A nanobody against a DUF4440 domain protein, substitution by substitution

The starting design was a nanobody modelled with its CDR3 loop lying across the strands and helices of its target, a DUF4440 domain-containing protein from Siphonobacter. No binding was measured: the structures and outcomes here were all computed.

Target sequence: MQVIEEILQHEERLRLAMIQSNVEMLDALVSDDVIVTDPAGYLLTKADDLAAHQSGQLRIESITPQEVKIKVLLETAIVFALMKLKVWVAEVAIEGLFRYTRVWHYSENRWQIVAAHISQAEEN

Starting nanobody: QVQLVESGGGLVRPGGSLRLSCAASGSTLSYMHMGWYRQAPGKQRELVARITKDGSTNYADSVKGRFTISRDNAKNAVYLQMNSLKPEDTAVYYCNAEISYYVYADYWGQGTQVTVSS

Backbone model:
């Protein structure tokens, strides 16, 4: 299986795990040392991400991919995804378009996310 | 829908104190980052103080040591204690709330006037 096909399968697993708040799958897909830059510029940890799903504070209703590009560099794959999301943060519904850069790294016979950056995008 | 309402502005002499309050409705503030911004006539809106959902604070250099931001999640409110006020602090003060995670949204109050004058 080509690396690009593997990464697309992992991206789909991630998408479904986020929608389902599947903490076990998220724990498997995300490195313990992950660093995520959120839209406001704060650095988030894996624990921050899992706790939000476990508490029920975060509920992702839908993630609809609009554009996906993948750059492969040896044991690293960088995904540039434009996604339309509908999310509930507690009682607040947020819908919008966001650019996700995710860095997947292959080690110990598996791919895991080691870094991500999230920015708000505008619809045209 | 999140709504923010500021109160506590007014006229005060230099060296005086004011306490601004921001009451929120439509959602709990516990997962939001909160802040106070100000805009003086003819100037751009600037950050005054920010407090994260976890309680970490950040201040503009011009107000450090004089202003204190705090939050009370049980009352769904954020406060700005302003001491040793100067004429340069005259501005409309705005409360801001932001949700930042996988997504982003921000909310703004209507503002409250603070005037520091002899």
């Amino acid at each position: 299986m080509q690396v690009i096909e593997e990464i697309l399968q992992h991206e789909e697993r991630l998408r479904l795990a986020m929608i389902q708040s599947n903490v076990e799958m998220l724990d498997a897909l995300v490195s313990d040392d992950v660093i995520v830059t959120d839209p406001a510029g704060y650095l988030l940890t894996k624990a921050d991400d899992l706790a939000a799903h476990q508490s029920g504070q975060l509920r992702i209703e839908s993630i609809t991919p609009q554009e996906v590009k993948i750059k492969v560099l040896l044991e690293t794959a960088i995904v540039f995804a434009l996604m339309k999301l509908k999310v509930w943060v507690a009682e607040v519904a947020i819908e919008g378009l966001f650019r996700y850069t995710r860095v997947w790294h292959y080690s110990e016979n598996r791919w895991q996310i080691v870094a991500a950056h999230i920015s708000q995008a505008e619809e045209n | 829908q999140v709504q923010l309402v500021e109160s506590g502005g007014g006229l005060v002499r230099p060296g005086g104190s004011l306490r601004l309050s921001c009451a929120a409705s439509g959602s709990t503030l516990s997962y939001m980052h909160m802040g106070w911004y100000r805009q003086a006539p003819g100037k751009q809106r600037e950050l005054v103080a920010r407090i994260t959902k976890d309680g970490s604070t950040n201040y503009a250099d011009s107000v450090k040591g004089r202003f204190t931001i705090s939050r009370d999640n049980a009352k769904n409110a954020v406060y700005l204690q302003m001491n040793s006020l100067k004429p340069e602090d005259t501005a409309v003060y705005y409360c801001n709330a932001e949700i930042s995670y996988y997504v982003y949204a921000d909310y703004w109050g209507q503002g409250t006037q603070v005037t520091v004058s002899s």

Numbering runs sequentially along each chain, without an antibody scheme. In the binder's CDR3, Ser100 and Tyr102 made hydrogen bonds to the target's Asp38 and Asp49, respectively, while Val103 sat among hydrophobic strand residues. From CDR1 and CDR2, His33, Arg50 and Thr52 gathered around the target's Tyr42. Each candidate was built on, and compared with, the best design so far, which we will call the working design.

The first candidate changed tyrosine 102 to valine and tyrosine 104 to leucine, and was a far poorer predicted binder. Tyr102 had rested against the target's Met18, Leu58 and Ile60, and Tyr104 against its Pro39 and Gln120. With both rings gone, no reliable pose emerged, and the blame could not be divided between them.

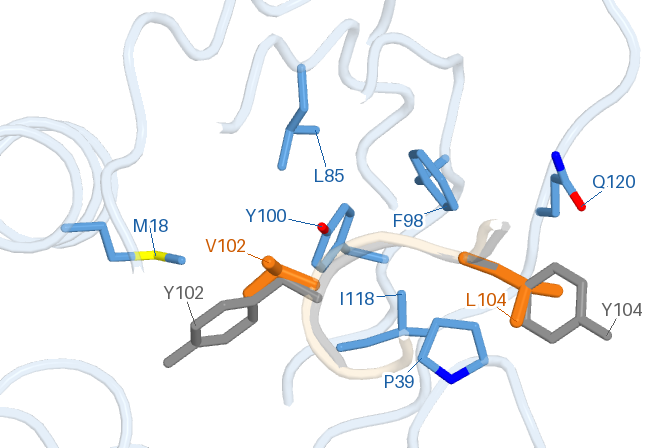
Tyrosine 102 to valine and tyrosine 104 to leucine near the target's Met18, Pro39 and Gln120, with old side chains gray, new ones orange and target residues blue. Here and below, any dashes link polar atoms that lie close in one sampled model; the description keeps to bonds found in a majority of the models.

Changing valine 103 to isoleucine was predicted to be deleterious. Both side chains touched the target's Leu85, Val87, Ile94 and Phe98. The extra carbon reached no new partner, though the unchanged contacts did not explain the decline.

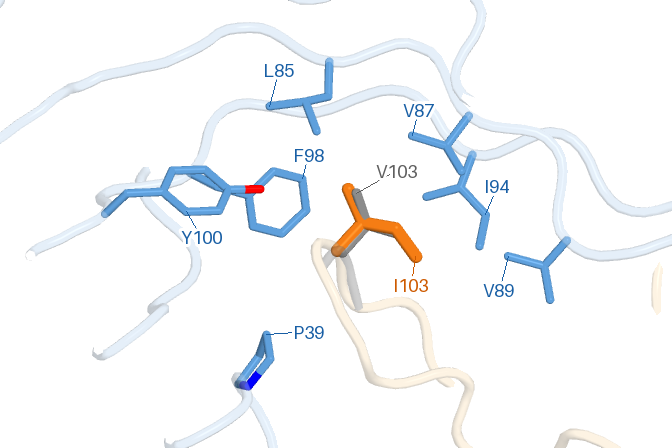
Valine 103 to isoleucine, among the target's Leu85, Val87, Ile94 and Phe98.

Arginine 50 to lysine was predicted to be neutral. Arginine had formed a hydrogen bond with the target's Tyr42, which lysine only grazed. That bond apparently mattered little when another long side chain stood in. The working design kept its arginine.

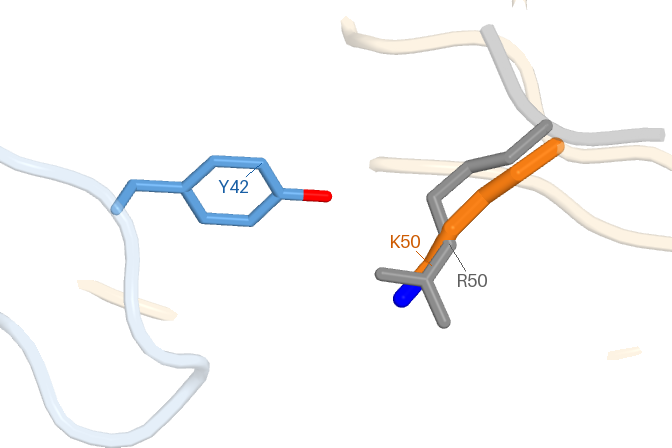
Arginine 50 to lysine, beside the target's Tyr42.

Replacing valine 103 with phenylalanine gave a better predicted binder. The ring kept all of valine's partners and added the target's Leu58 and Val89, although the binder's Tyr102 drew away from Leu58 and Ile60. A broad, flat side chain seemed to fill this hydrophobic pocket better than branched valine or isoleucine. This became the working design.

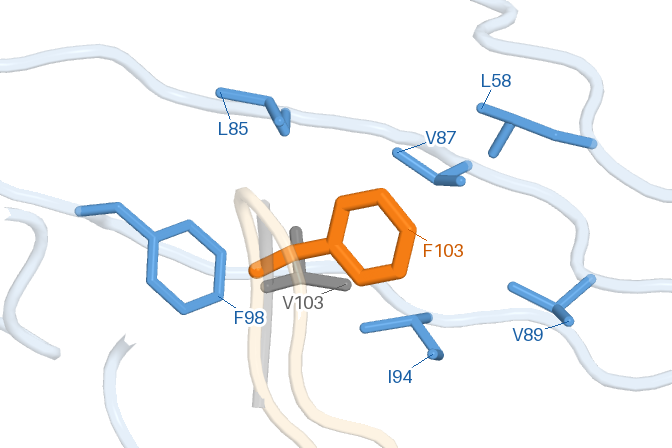
Valine 103 to phenylalanine, with the target's Leu58, Leu85, Val87, Val89, Ile94 and Phe98.

The substitution of arginine 50 to glycine was predicted to be harmful. Arginine had by now been lying against the target's Tyr42 as well as bonding to it, and glycine made no lasting contact. Since lysine had been tolerated, the cost probably came from losing the side chain altogether, perhaps loosening the binder locally.

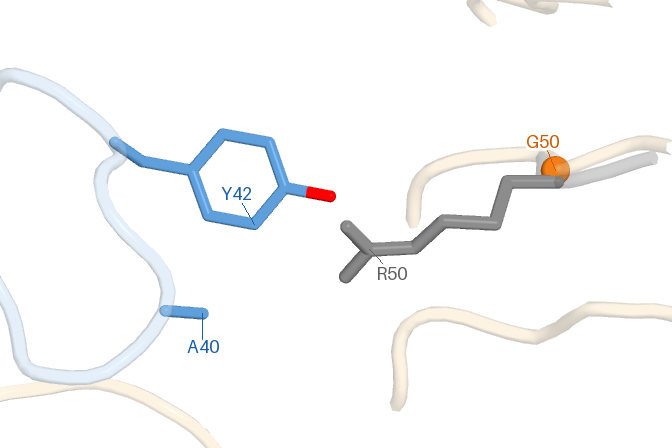
Arginine 50 to glycine, near the target's Ala40 and Tyr42.

Tyrosine 31 to leucine, together with histidine 33 to glutamate, made a much poorer predicted binder. Tyr31 had touched the target's Val89 and Ala90 and bonded to the Val89 backbone, while His33 had leaned on its Tyr42. The new complex could not be placed with confidence, and either substitution might have been responsible.

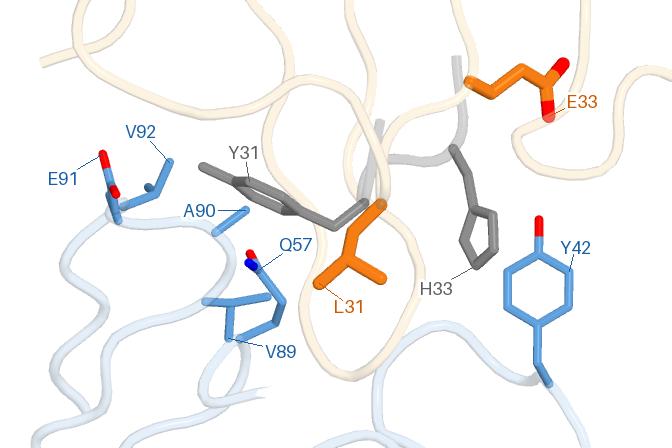
Tyrosine 31 to leucine and histidine 33 to glutamate, with the target's Tyr42, Val89 and Ala90.

Next came tyrosine 107 to asparagine, predicted to be strongly deleterious. At the end of CDR3, this tyrosine had merely brushed the target's Val92, Ala93 and Ile94, yet its replacement left no trustworthy pose. Such light contacts hardly accounted for that; the ring may have been supporting the binder's own loop.

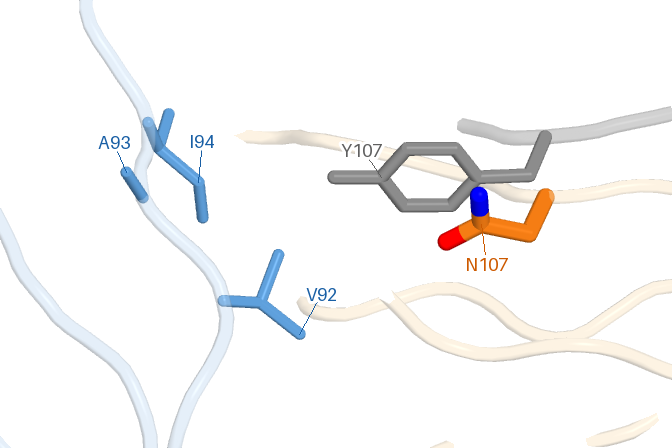
Tyrosine 107 to asparagine, near the target's Val92, Ala93 and Ile94.

With alanine 105 changed to isoleucine, the nanobody was a poorer predicted binder. Both residues met only the target's Ile94. Elsewhere, the binder's Glu98 gained a hydrogen bond to the target's Tyr42, and Arg50 stopped packing against that ring. The added bulk may have nudged the binder without finding more surface to cover.

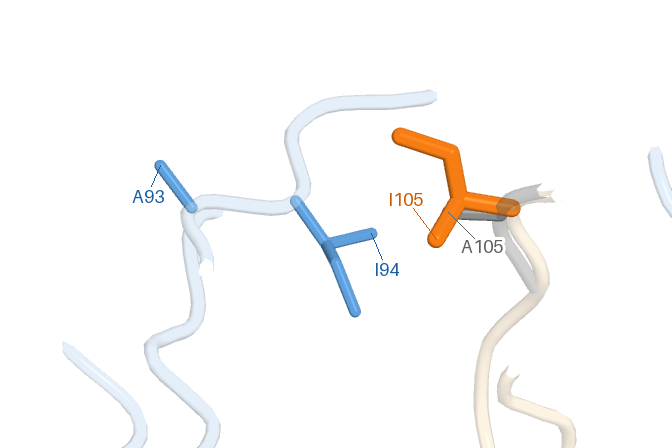
Alanine 105 to isoleucine, beside the target's Ala93 and Ile94.

Tyrosine 31 to tryptophan was predicted to be beneficial. This CDR1 residue gave up the target's Ala90 and the bond to the Val89 backbone, but still touched Val89, spread across Ala52, Gln57 and Leu58, and hydrogen-bonded to Gln57. The larger indole, offering both a nonpolar face and a donor, evidently suited this mixed patch, even though the binder's Tyr101 let go of Leu58. Trp31 joined Phe103 in the working design.

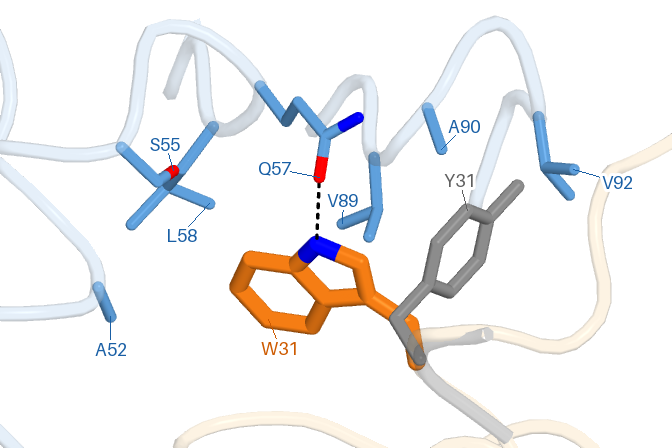
Tyrosine 31 to tryptophan, with the target's Ala52, Gln57, Leu58, Val89 and Ala90.

Turning tyrosine 102 to proline was predicted to be very harmful. The tyrosine had contacted the target's Met18, Asp49 and Ile118, bonding to Asp49 and, through its own backbone, to the target's Tyr100. Proline lacks the ring, the hydroxyl and the backbone NH, and it constrains a loop. Any of these could explain why no dependable pose was found.

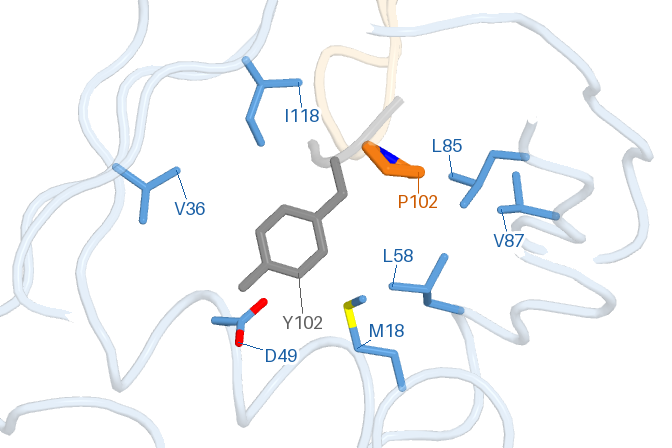
Tyrosine 102 to proline, near the target's Met18, Asp49 and Ile118.

Serine 100 to glycine produced a far poorer predicted binder. This small CDR3 residue had hydrogen-bonded to the target's Asp38 and to the backbone of Ala40. Glycine scarcely reached Asp38, and the binder's neighbouring Tyr101 also lost a bond to the target's Asp49. The serine hydroxyl probably pinned the loop in position.

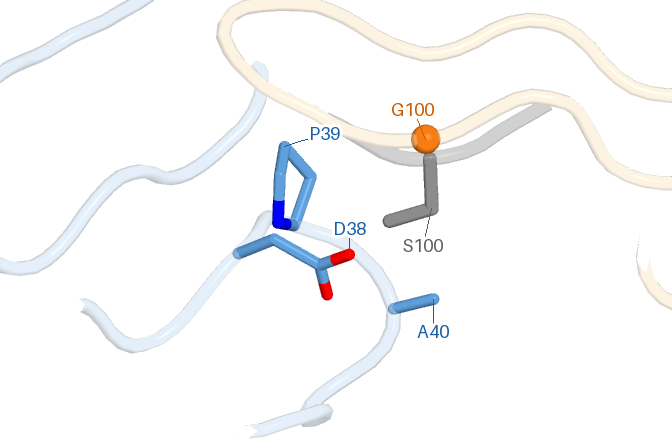
Serine 100 to glycine, beside the target's Asp38, Pro39 and Ala40.

Serine 27 to asparagine and arginine 50 to tyrosine were together predicted to be harmless, but no help. Position 27 stayed at the fringe, trading faint contact with the target's Ala90 and Val92 for faint contact with Gln57 and Glu91. Tyr50 bonded to and packed against the target's Tyr42, consistent with several sizeable side chains serving there. Neither substitution was retained.

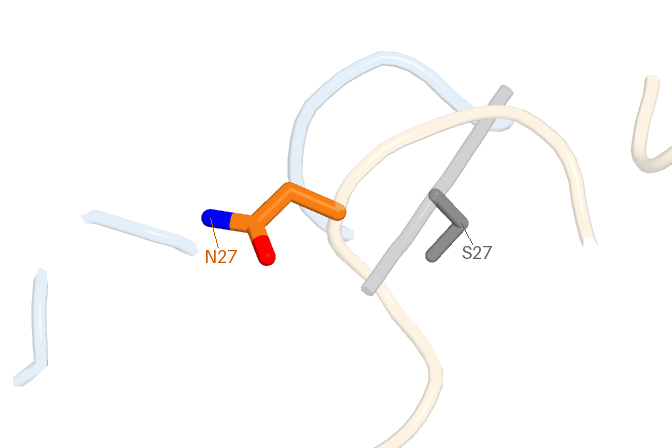
Serine 27 to asparagine, with the old binder laid onto the new pose and no target residue close enough to be drawn.

Another pair, threonine 52 to serine and aspartate 54 to glycine, was predicted to be helpful. Both lay in CDR2. Serine touched the target's Tyr42 just as threonine had, and neither residue at 54 made persistent contact, so the contacts left the gain unexplained. The loop may have sat more comfortably, but neither substitution could be credited alone. Both entered the working design.

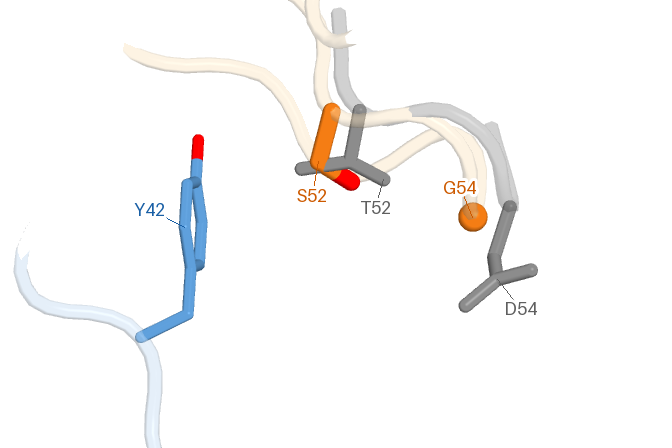
Threonine 52 to serine and aspartate 54 to glycine, with the target's Tyr42.

Tyrosine 102 to valine, this time on its own, was predicted to be strongly deleterious. Valine still touched the target's Met18 and kept the backbone bond to the target's Tyr100, but lost Ile118 and all contact with Asp49. The backbone bond was therefore not enough. Taken with the proline result, this suggested that the tyrosine's reach and hydroxyl were what the site needed.

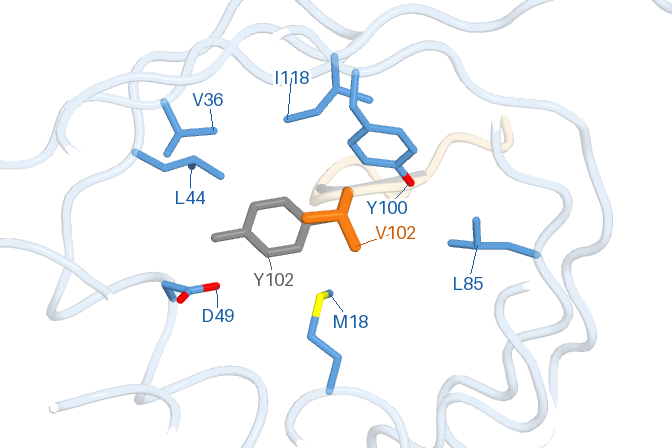
Tyrosine 102 to valine, with the target's Met18, Asp49, Tyr100 and Ile118.

The candidate carrying tyrosine 107 to methionine was a poorer predicted binder. The tyrosine's light touch on the target's Val92 and Ile94 disappeared. The decline was smaller than with asparagine, albeit in a different working design, hinting that a nonpolar chain could partly replace the ring's presumed supporting role.

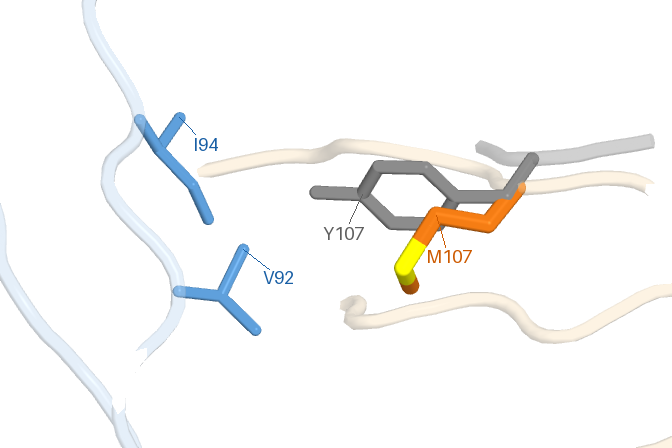
Tyrosine 107 to methionine, near the target's Val92 and Ile94.

Tyrosine 104 to aspartate was predicted to be severely harmful. The ring had covered the target's Pro39 and Gln120, and without it the model settled on no credible pose. Aromatic rings stack well on proline, whereas a short, charged side chain would cover little and be costly to bury.

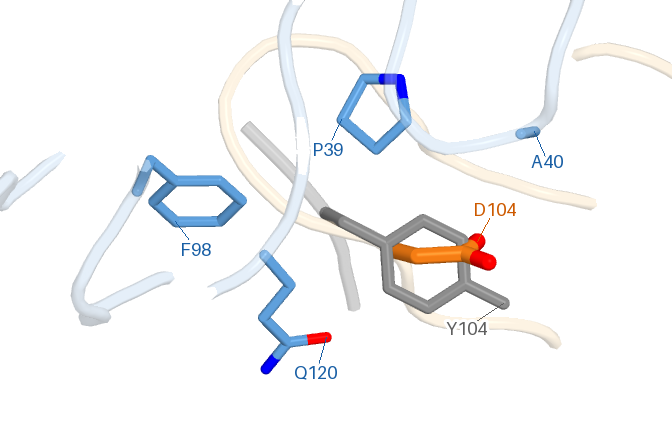
Tyrosine 104 to aspartate, with the target's Pro39 and Gln120.

Returning phenylalanine 103 to valine gave a much poorer predicted binder. The position lost the target's Leu58 and Val89, and the binder's Trp31 also came off Leu58. This loss exceeded the original gain, perhaps because the two rings had come to work together around that leucine.

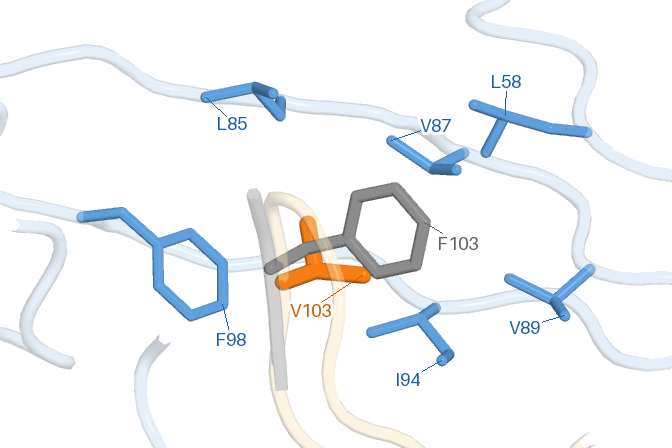
Phenylalanine 103 to valine, among the target's Leu58, Leu85, Val87, Val89, Ile94 and Phe98.

Isoleucine 99 to valine, combined with serine 100 to valine, was predicted to be highly deleterious. Ile99 had rested on the target's Val92 and Ile94, and Ser100 had supplied its bonds to Asp38 and Ala40. No convincing pose remained. Losing the hydroxyl was a plausible cause, given the glycine result, but the shortening at 99 was never tested separately.

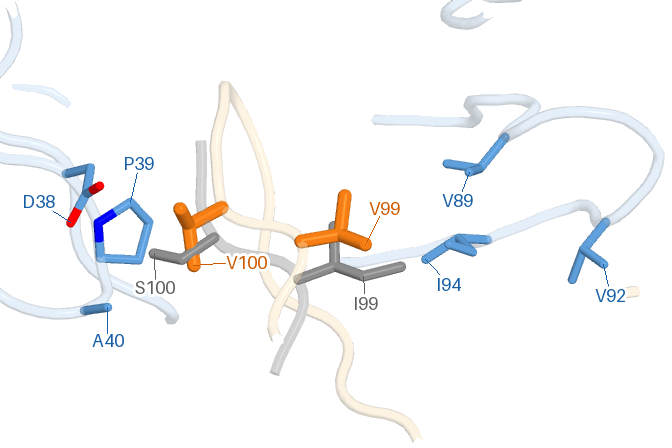
Isoleucine 99 to valine and serine 100 to valine, with the target's Asp38, Ala40, Val92 and Ile94.

The best design overall thus carried tyrosine 31 to tryptophan, threonine 52 to serine, aspartate 54 to glycine and valine 103 to phenylalanine. It was a far better predicted binder than the start, with a confidently modelled interface.

Final nanobody: QVQLVESGGGLVRPGGSLRLSCAASGSTLSWMHMGWYRQAPGKQRELVARISKGGSTNYADSVKGRFTISRDNAKNAVYLQMNSLKPEDTAVYYCNAEISYYFYADYWGQGTQVTVSS

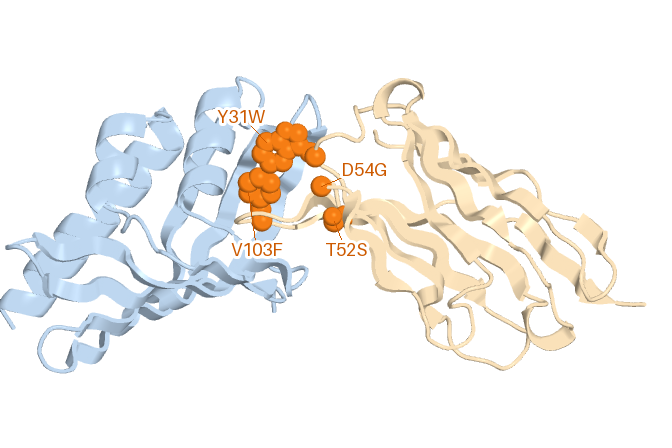
The whole final complex, with the target pale blue, the binder pale orange and the side chains that differ from the start as orange spheres.

What, then, did this target want? The predictions favored an interface carried by an aromatic-rich CDR3. At binder position 103 they preferred phenylalanine, filling the pocket between the target's Leu58 and Phe98. They favored tyrosine at 102, reaching Asp49 and Ile118, tyrosine at 104 over Pro39, and serine at 100, bonding to Asp38 and the Ala40 backbone. The binder's Tyr101 lay against the target's Leu44, Asp49 and Ala52, but was never varied. Outside CDR3, tryptophan was preferred at 31, spanning the target's Ala52, Gln57, Leu58 and Val89. Serine 52 and glycine 54 were favored as a pair, while position 50 tolerated arginine, lysine or, in a double substitution, tyrosine.

The predictions argued against valine or isoleucine at 103, valine or proline at 102, aspartate at 104, extra bulk at 105 and glycine at 50 or 100. They also favored leaving the binder's Tyr107 in place, however little of the target it touched.